# Tuning a minibinder against a bacterial Nudix hydrolase domain

The target was a bacterial Nudix hydrolase domain-containing protein, and the starting design was a helical minibinder of 73 residues. All structures and outcomes described here are model predictions, not experimental results.

Target sequence: MKSYIQTLREKIGTSLLLCPSVAAAILDSDGRILLQEKTSGEGWSLPAGAIEPGEMPAEALVREVMEETGYPVSIETILGVFGGKEFRHTYPNGDRVEYVVTLFRCRIIGCQTAITDGETKSLRYFSQAHMPPLGLPYPIALLFGDNSNGDRSSDAPSMPRR

Starting binder sequence: GILRELDRLIEEYRALRAAGQATPEFDAQFRILARAVRAIYERHPDDPAKRPQAREMLRTLRRLLREARRRAQ

Co-folded model of the target and the binder:
């Protein structure tokens, strides 16, 4: 069965595609973040994927994390929504994408199953000090930052007098 | 199989919610996980490589229900 994205590509070719996506920030008890290594050799990324038609972002997030890492997770909060020109990528085949990413803080809540995603080479935890480059420019401190509820990029207490 | 077990867990969840024993956090977790089980299953209904993933999520749902019941005692 063709995915929604594959169907769109057949119609628009390599033209820029806005891709609603989700990504997961999962910390272990030592405060290290779970990253996946891509089989493409392009390095490390957060567990992440496209939202399919009819999926809630939270549902897509839980599904993608299970498929890519084998872990069931619960969502603790939304860390932010990212997009724009800095979240563009051009694949080697010329396909252009601009991601709109809802980034979730998640917690593992069960046992790992086998990874069934053919795009994942390995999983590893990294400390903030040893973070590899990521393919998208998430604010790294946010990935490791406090889990304060409601304290997102739009928090009102920011002082105008800086 | 997997869908029948999911339906049974949803019935248990509905009973717990009707008794006023479901916190908002539990409601959100349960609903999201239940929808994700359905999404994984619909994409790969009898794929032997995907079936363990759906089963682990069902085990997680069952554990969440047990914890919610224990909290309600």
């Amino acid at each position: 069965m063709k995915s929604y994205i594959q169907t769109l590509r057949e119609k628009i070719g390599t033209s820029l595609l806005l891709c609603p996506s989700v990504a997961a920030a999962i910390l272990d008890s030592d405060g290290r973040i779970l990253l996946q290594e891509k089989t493409s050799g392009e390095g490390w990324s957060l567990p992440a994927g496209a939202i399919e038609p009819g999926e809630m972002p939270a549902e897509a997030l839980v599904r993608e994390v299970m498929e890519e890492t084998g872990y069931p997770v619960s969502i603790e909060t939304i860390l932010g929504v990212f997009g724009g020109k800095e979240f563009r990528h051009t694949y080697p085949n010329g396909d252009r994408v601009e991601y709109v990413v809802t980034l979730f803080r998640c917690r593992i809540i069960g046992c790992q199953t086998a990874i069934t995603d053919g795009e994942t080479k390995s999983l590893r935890y990294f400390s903030q000090a040893h973070m590899p480059p990521l393919g998208l420019p998430y604010p790294i401190a946010l990935l490791f930052g406090d889990n304060s509820n409601g304290d997102r990029s739009s928090d009102a207490p920011s002082m105008p007098r800086r | 199989g997997i869908l029948r077990e999911l339906d049974r867990l949803i019935e248990e969840y509905r009973a717990l919610r009707a008794a006023g024993q479901a916190t908002p956090e539990f409601d959100a977790q349960f609903r999201i996980l239940a929808r994700a089980v359905r999404a994984i299953y619909e994409r790969h209904p009898d794929d032997p490589a995907k079936r363990p993933q759906a089963r682990e999520m069902l085990r997680t749902l069952r554990r969440l229900l047990r914890e919610a019941r224990r909290r309600a005692q």

The binder met the target with its second and third helices. From helix 2, Ile32, Arg35, Ala36 and Ile40 lay along the target helix bearing Ala58, Glu59, Val62, Arg63 and Met66, while Gln29 reached the target's Ser74. From helix 3, Gln53 and Met57 touched the target's Met66. Lys50, Glu56, Thr60 and Arg63 of the same helix met the target loop spanning Ile109 to Thr116.

Each variant was made by mutating the best binder so far, called the template, and was compared with it. The starting design was the first template.

## 1. Arg35→Lys

The Arg35→Lys variant showed essentially unchanged predicted binding, so the template stayed. Arginine had rested against the target's Met56 and Glu59 and formed a salt bridge with the glutamate. Lysine gave up Met56 but kept the salt bridge, suggesting that either positive side chain could serve here.

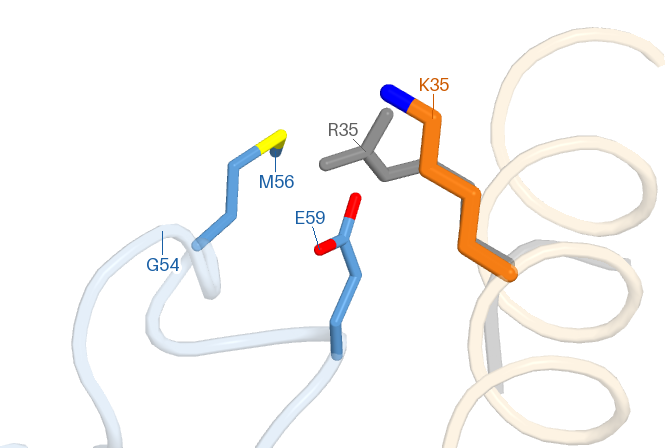
Arg35→Lys beside target Gly54, Met56 and Glu59, with the old side chain in gray, the new one in orange and target residues in blue. These views use one predicted model apiece and draw its polar contacts as dashes; the discussion ignores those that don't recur across predictions.

## 2. Arg43→His + Lys50→Gln

Relative to the template, Arg43→His + Lys50→Gln greatly weakened the predicted association, and both mutations were dropped. Arg43, in a binder loop, had sat near the like charge of the target's Arg63, while Lys50 had hydrogen-bonded to the target's Thr116. Removing a repulsion might seem helpful, but the variant could not be placed reliably on the target, and neither mutation could be singled out.

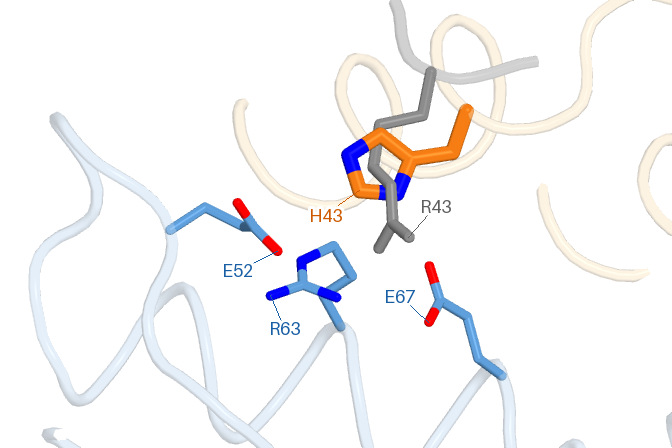
Arg43→His with target Glu52, Arg63 and Glu67.

## 3. Arg43→Leu + Lys50→Leu

Versus the template, Arg43→Leu + Lys50→Leu was predicted to be by far the weaker binder and was discarded. Again no dependable binding mode emerged. Leucine cannot replace Lys50's hydrogen bond to the target's Thr116. Since both polar and nonpolar replacements had fared badly, at least one of the two positive side chains probably mattered.

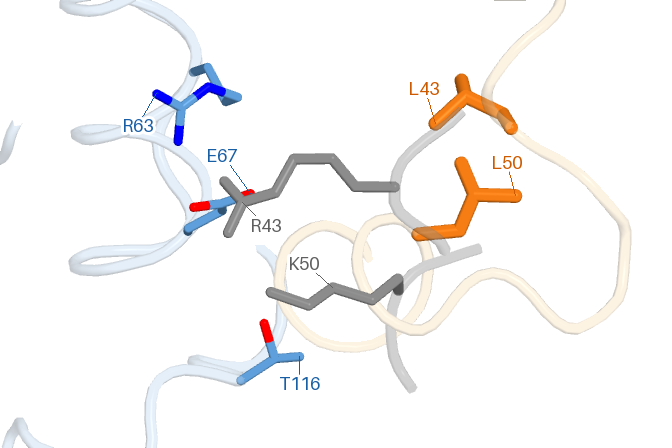
Arg43→Leu + Lys50→Leu laid onto the template's pose, with target Arg63, Glu67 and Thr116.

## 4. Leu33→Trp

Leu33→Trp weakened predicted binding and was not kept. Leucine had only grazed the target's Val62, Val73 and Ile109. Tryptophan packed against these and Pro72, and hydrogen-bonded to the Val73 backbone. However, the binder's Gln29 lost its packing on target Ser74, and Ile32 lost target Val62. The large ring may have made its contacts by pushing its neighbors away.

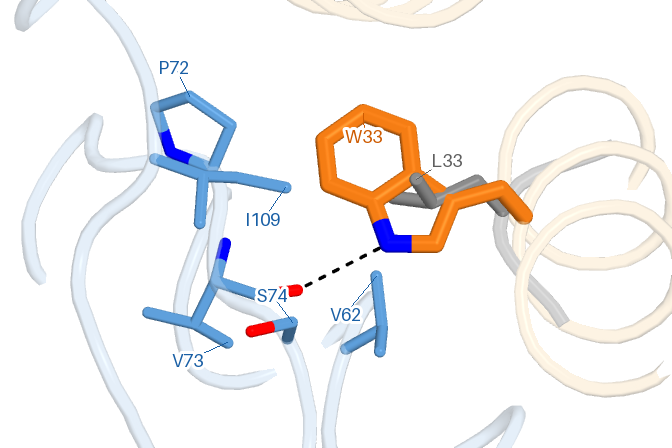
Leu33→Trp among target Val62, Pro72, Val73, Ser74 and Ile109.

## 5. Gln29→His

In the prediction, Gln29→His was a setback, and the template stood. Glutamine had touched and hydrogen-bonded to the target's Ser74, whereas histidine made no lasting contact. The binder's Arg35 gained a hydrogen bond to the backbone of target Gly54, apparently without compensating. A flexible amide probably reached the serine more easily than a rigid ring.

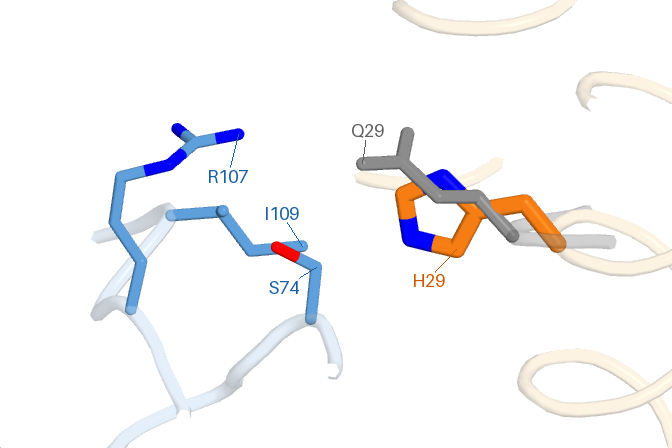
Gln29→His near target Ser74, Arg107 and Ile109.

## 6. Ala36→Gly + Arg43→Tyr

The Ala36→Gly + Arg43→Tyr variant showed much poorer predicted binding and was set aside. Its position on the target was uncertain. Glycine removed the methyl group that had rested on the target's Val62, and it also tends to destabilize helices. Tyrosine removed the charge at binder position 43. Either change could have been responsible.

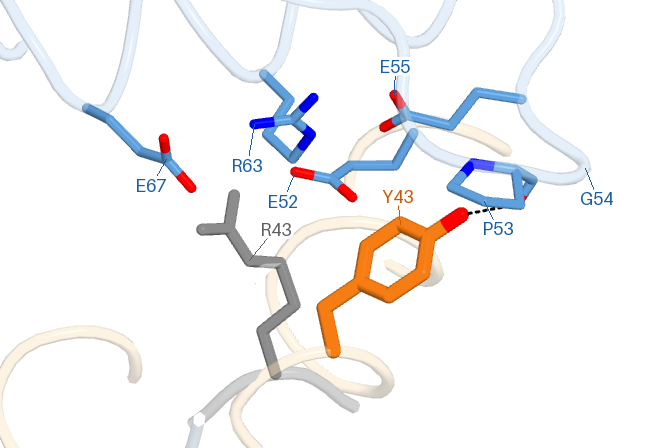
Arg43→Tyr with target Glu52, Pro53, Gly54, Glu55, Arg63 and Glu67.

## 7. Gln53→Asp

Relative to the template, Gln53→Asp sharply weakened the modelled association and was rejected. Glutamine had hydrogen-bonded to the target's Thr116 and to the backbone of Met66 and Ala114, while packing against Met66 and Thr116. Aspartate merely brushed target Thr113. The binder's Lys50 also let go of Thr116, and Arg35 of target Met56. A short, negative side chain was probably a poor match for a site lined with backbone carbonyls and close to the target's Glu67.

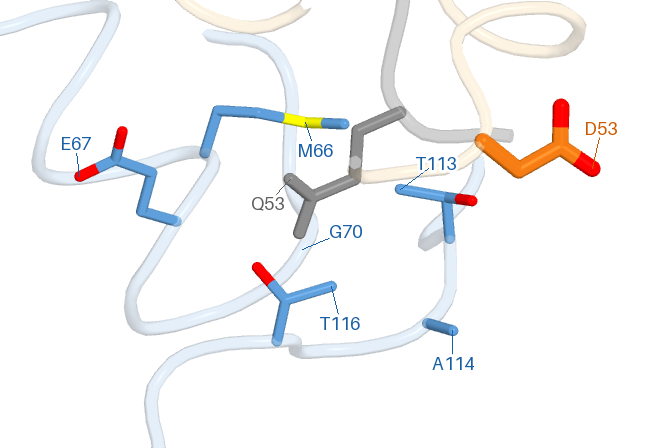
Gln53→Asp with target Met66, Glu67, Gly70, Thr113, Ala114 and Thr116.

## 8. Gln53→Thr

Versus the template, Gln53→Thr was predicted to be the weaker binder, so glutamine stayed. Threonine touched the target's Met66 and Glu67 and still hydrogen-bonded to Thr116, but lost the backbone hydrogen bonds. Nearby contacts shifted too: the binder's Ile40 left Met66, and Lys50 lost its hydrogen bond and approached the like-charged target Arg63. The branched side chain may have altered how the helices were seated.

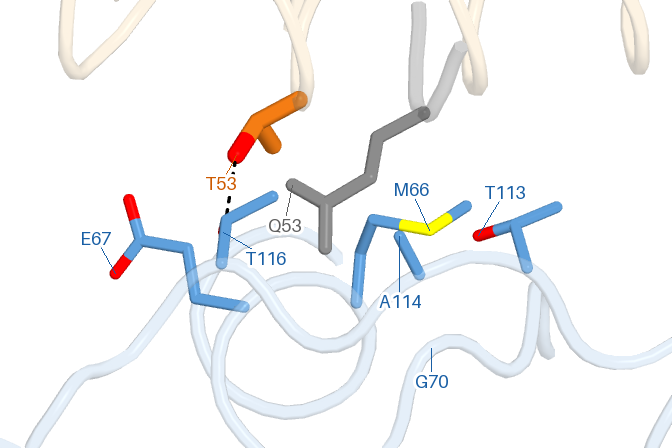
Gln53→Thr with target Met66, Glu67, Gly70, Thr113, Ala114 and Thr116.

## 9. Ala36→Asn + Gln53→Leu

Ala36→Asn + Gln53→Leu severely weakened predicted binding and was not carried forward. No trustworthy arrangement of the complex emerged. Asparagine put a larger, polar group where alanine had met the target's hydrophobic Val62, and leucine removed glutamine's hydrogen-bonding amide. Their effects could not be separated.

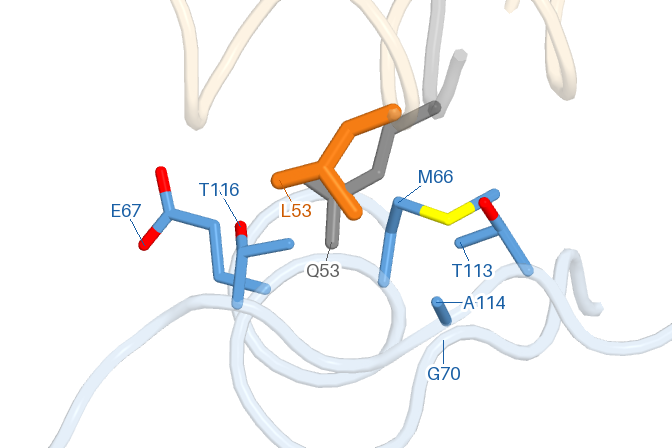
Gln53→Leu with target Met66, Glu67, Gly70, Thr113, Ala114 and Thr116.

## 10. Ala39→Trp + Gln53→Ala

Ala39→Trp + Gln53→Ala amounted to a neutral change in predicted binding, leaving the template in place. Ala39 had hardly reached the target, but tryptophan lay against its Glu52, Gly54, Glu55 and Arg63 and hydrogen-bonded to Glu59. Ala53 kept only the packing on target Met66. The tryptophan may have offset the lost hydrogen bonds, or a small residue at 53 may simply have been tolerated. Either way, Gln53 was not indispensable in this combination.

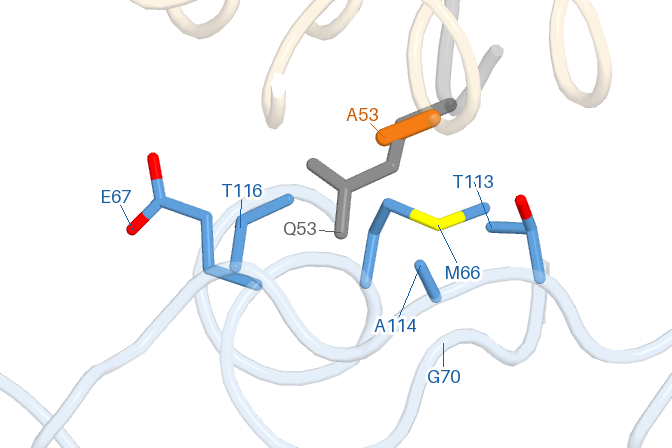
Gln53→Ala with target Met66, Glu67, Gly70, Thr113, Ala114 and Thr116.

## 11. Ile40→Leu + Ala49→Ser

The Ile40→Leu + Ala49→Ser variant showed better predicted binding and became the new template. Leucine kept isoleucine's packing on the target's Arg63 and Met66 and extended it to Glu67. Serine, like alanine, only skimmed target Thr116. The binder's Arg43 gained a salt bridge with target Glu55 and a hydrogen bond to the Pro53 backbone, although Ile32 lost target Val62. Leucine's shape plausibly suited this surface better, but neither mutation was tested alone.

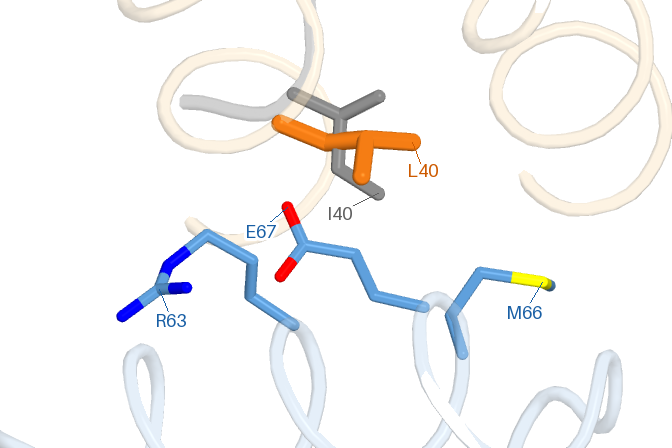
Ile40→Leu against target Arg63, Met66 and Glu67.

## 12. Ala36→Lys

Relative to the new template, Ala36→Lys drastically weakened the predicted association and was dropped. Alanine had sat directly on the target's Val62, and with lysine the binder found no convincing placement. There was probably no room for a long, charged side chain. Together with the earlier glycine and asparagine variants, this pointed to a close-fitting nonpolar site, though only lysine was tried alone.

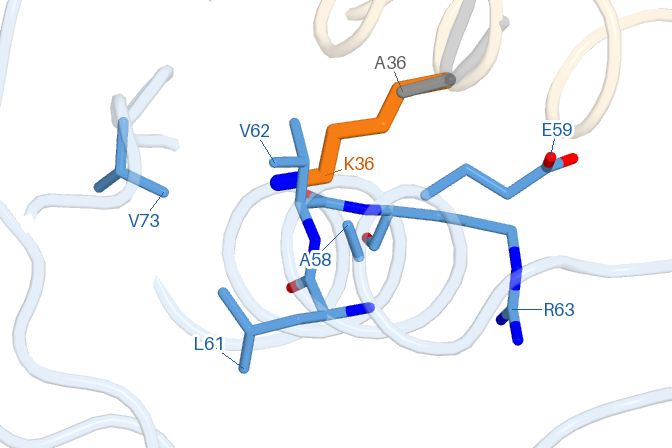
Ala36→Lys laid onto the template's pose, with target Ala58, Glu59, Leu61, Val62, Arg63 and Val73.

## 13. Leu40→Tyr

Versus the template, Leu40→Tyr was expected to be a much weaker binder, so leucine remained. Tyrosine touched the same target residues: Arg63, Met66 and Glu67. Nearby, however, the binder's Lys50 lost a salt bridge it had formed in the template with Glu67, and Gln53 lost its packing on target Thr116. The bulky ring may have crowded these neighbors.

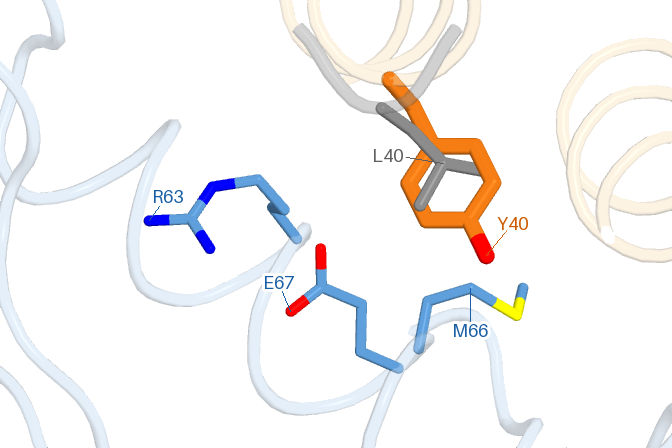
Leu40→Tyr against target Arg63, Met66 and Glu67.

## 14. Leu40→His + Glu56→Tyr

Leu40→His + Glu56→Tyr greatly weakened modelled binding and was discarded. The bound position could not be established. Histidine put a polar ring in place of leucine's aliphatic packing. Tyrosine replaced a glutamate that had fitted against the target's Pro72, Cys111 and Thr113 and hydrogen-bonded to the Cys111 backbone. Either or both could have unsettled the interface.

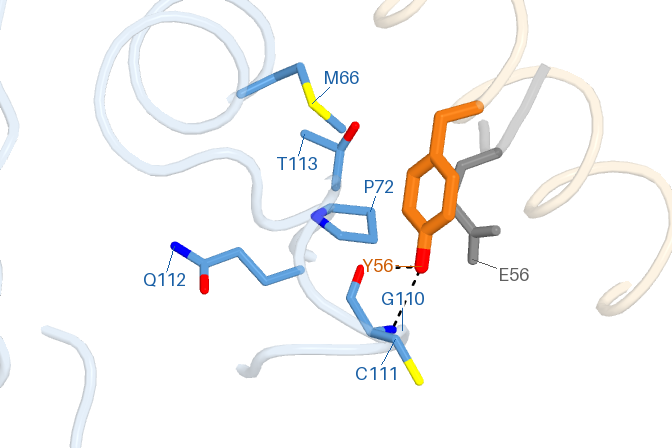
Glu56→Tyr with target Met66, Pro72, Gly110, Cys111, Gln112 and Thr113.

## 15. Thr60→Val

In the prediction, Thr60→Val was an improvement, and this variant became the template. Threonine had touched the target's Ile109, whereas valine packed against both Ile109 and Pro72. Swapping a hydroxyl for a methyl probably suited this hydrophobic patch while adding almost no bulk. The gain came despite the binder's Gln29 losing its packing on target Ser74, and Arg43 losing its Pro53 hydrogen bond and Glu55 packing.

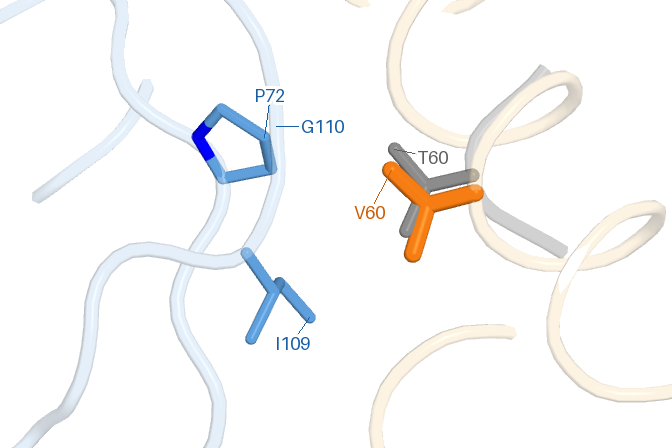
Thr60→Val beside target Pro72, Ile109 and Gly110.

## 16. Ile32→Met + Gln53→Tyr

The Ile32→Met + Gln53→Tyr variant showed far poorer predicted binding and was rejected. Methionine kept the contact with target Ala58 and added Glu59. Tyrosine lay against the target's Met66, Glu67 and Thr113 but lacked the backbone hydrogen bonds to Met66 and Ala114. The ring may have been too large for the site, although methionine's share was unknown.

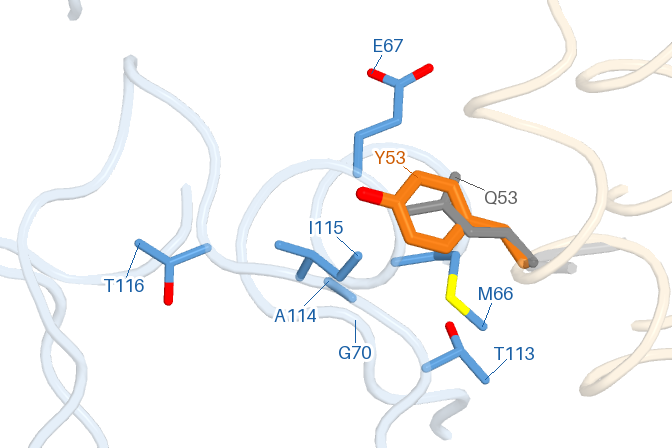
Gln53→Tyr with target Met66, Glu67, Gly70, Thr113, Ala114, Ile115 and Thr116.

## 17. Ala39→Arg

Relative to the template, Ala39→Arg did not appreciably alter the predicted association and was not adopted. Where alanine had made only glancing contact, arginine formed a salt bridge with the target's Glu59, hydrogen-bonded to the backbone of Pro53 and Gly54, and packed against Glu55 and Arg63. The binder's Leu40 lost target Glu67, while other residues gained some packing. The contacts did not explain the lack of benefit, though polar interactions often yield little when they compete with water.

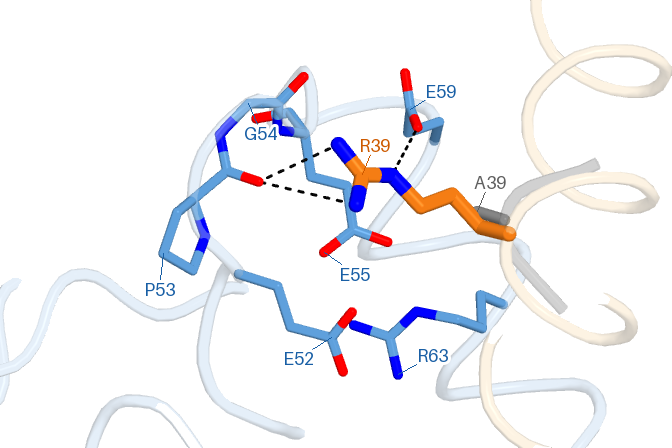
Ala39→Arg with target Glu52, Pro53, Gly54, Glu55, Glu59 and Arg63.

## 18. Leu33→Phe + Val60→Ile

Versus the template, Leu33→Phe + Val60→Ile was predicted to be much the weaker binder, and neither mutation was kept. Phenylalanine pressed against the target's Val62, Pro72 and Ile109, while isoleucine retained valine's contacts with Pro72 and Ile109. The binder's Leu40 lost target Arg63, though contacts were gained elsewhere. Two enlarged side chains may have overfilled the same patch, consistent with the earlier tryptophan at 33, but neither could be blamed alone.

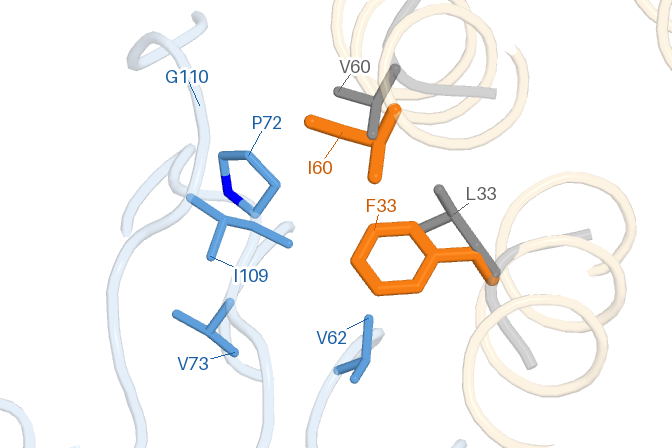
Leu33→Phe + Val60→Ile with target Val62, Pro72, Val73, Ile109 and Gly110.

## 19. Arg8→Ala

Arg8→Ala had essentially no effect on predicted binding, and the template was retained. This position lay in binder helix 1, where neither side chain engaged the target. Some packing appeared elsewhere, including the binder's Lys50 and Gln53 against target Thr116, which suggested that such contacts could come and go with little consequence.

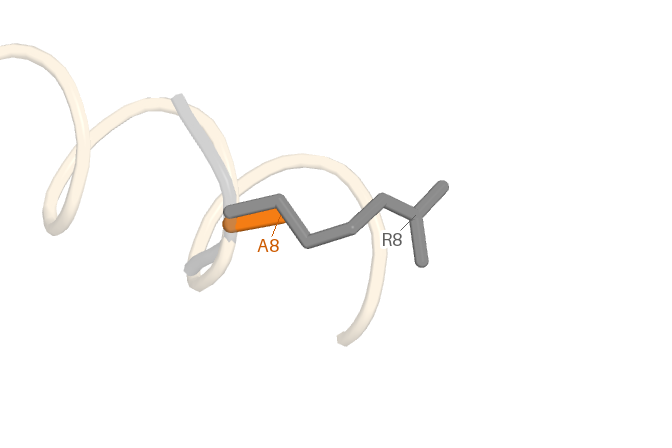
Arg8→Ala, with no target residue close enough to be drawn.

## The final design

The best design overall was variant 15, carrying Ile40→Leu + Ala49→Ser + Thr60→Val. It was predicted to bind better than the starting design, and its interface was modelled with confidence.

Final binder sequence: GILRELDRLIEEYRALRAAGQATPEFDAQFRILARAVRALYERHPDDPSKRPQAREMLRVLRRLLREARRRAQ

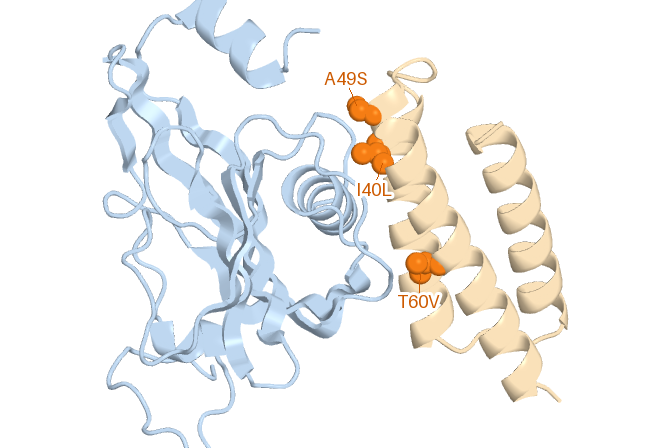
The final complex, with the target in pale blue, the binder in pale orange and the side chains that differ from the start as orange spheres.

## What the predictions favored at this target

The predictions favored compact, nonpolar side chains at the center of the interface: Ala36 on the target's Val62, Leu40 on its Arg63, Met66 and Glu67, and Val60 on its Pro72 and Ile109. Valine's advantage was shown alone, whereas Leu40 came paired with Ser49. The binder's Ile32 and Met57 completed the packing on target Ala58 and Met66.

Around this core, the predictions favored keeping polar side chains matched to their partners. These were Gln53 for the backbone of target Met66 and Ala114, Gln29 near target Ser74, and arginine or lysine at 35 for target Glu59. Lys50 paired with target Glu67, while the binder's Glu56 and Arg63 held the backbone of target Cys111 and Ile109, although none of these three was mutated alone.

The changes to avoid, according to the predictions, were aromatic rings at binder positions 33 and 40, lysine or probably any bulky residue at 36, aspartate or threonine at 53, and removing the charges at 43 and 50 together. Position 39 accepted large residues without clear gain. Throughout, a close fit that left neighboring residues in place appeared to count for more than extra contacts.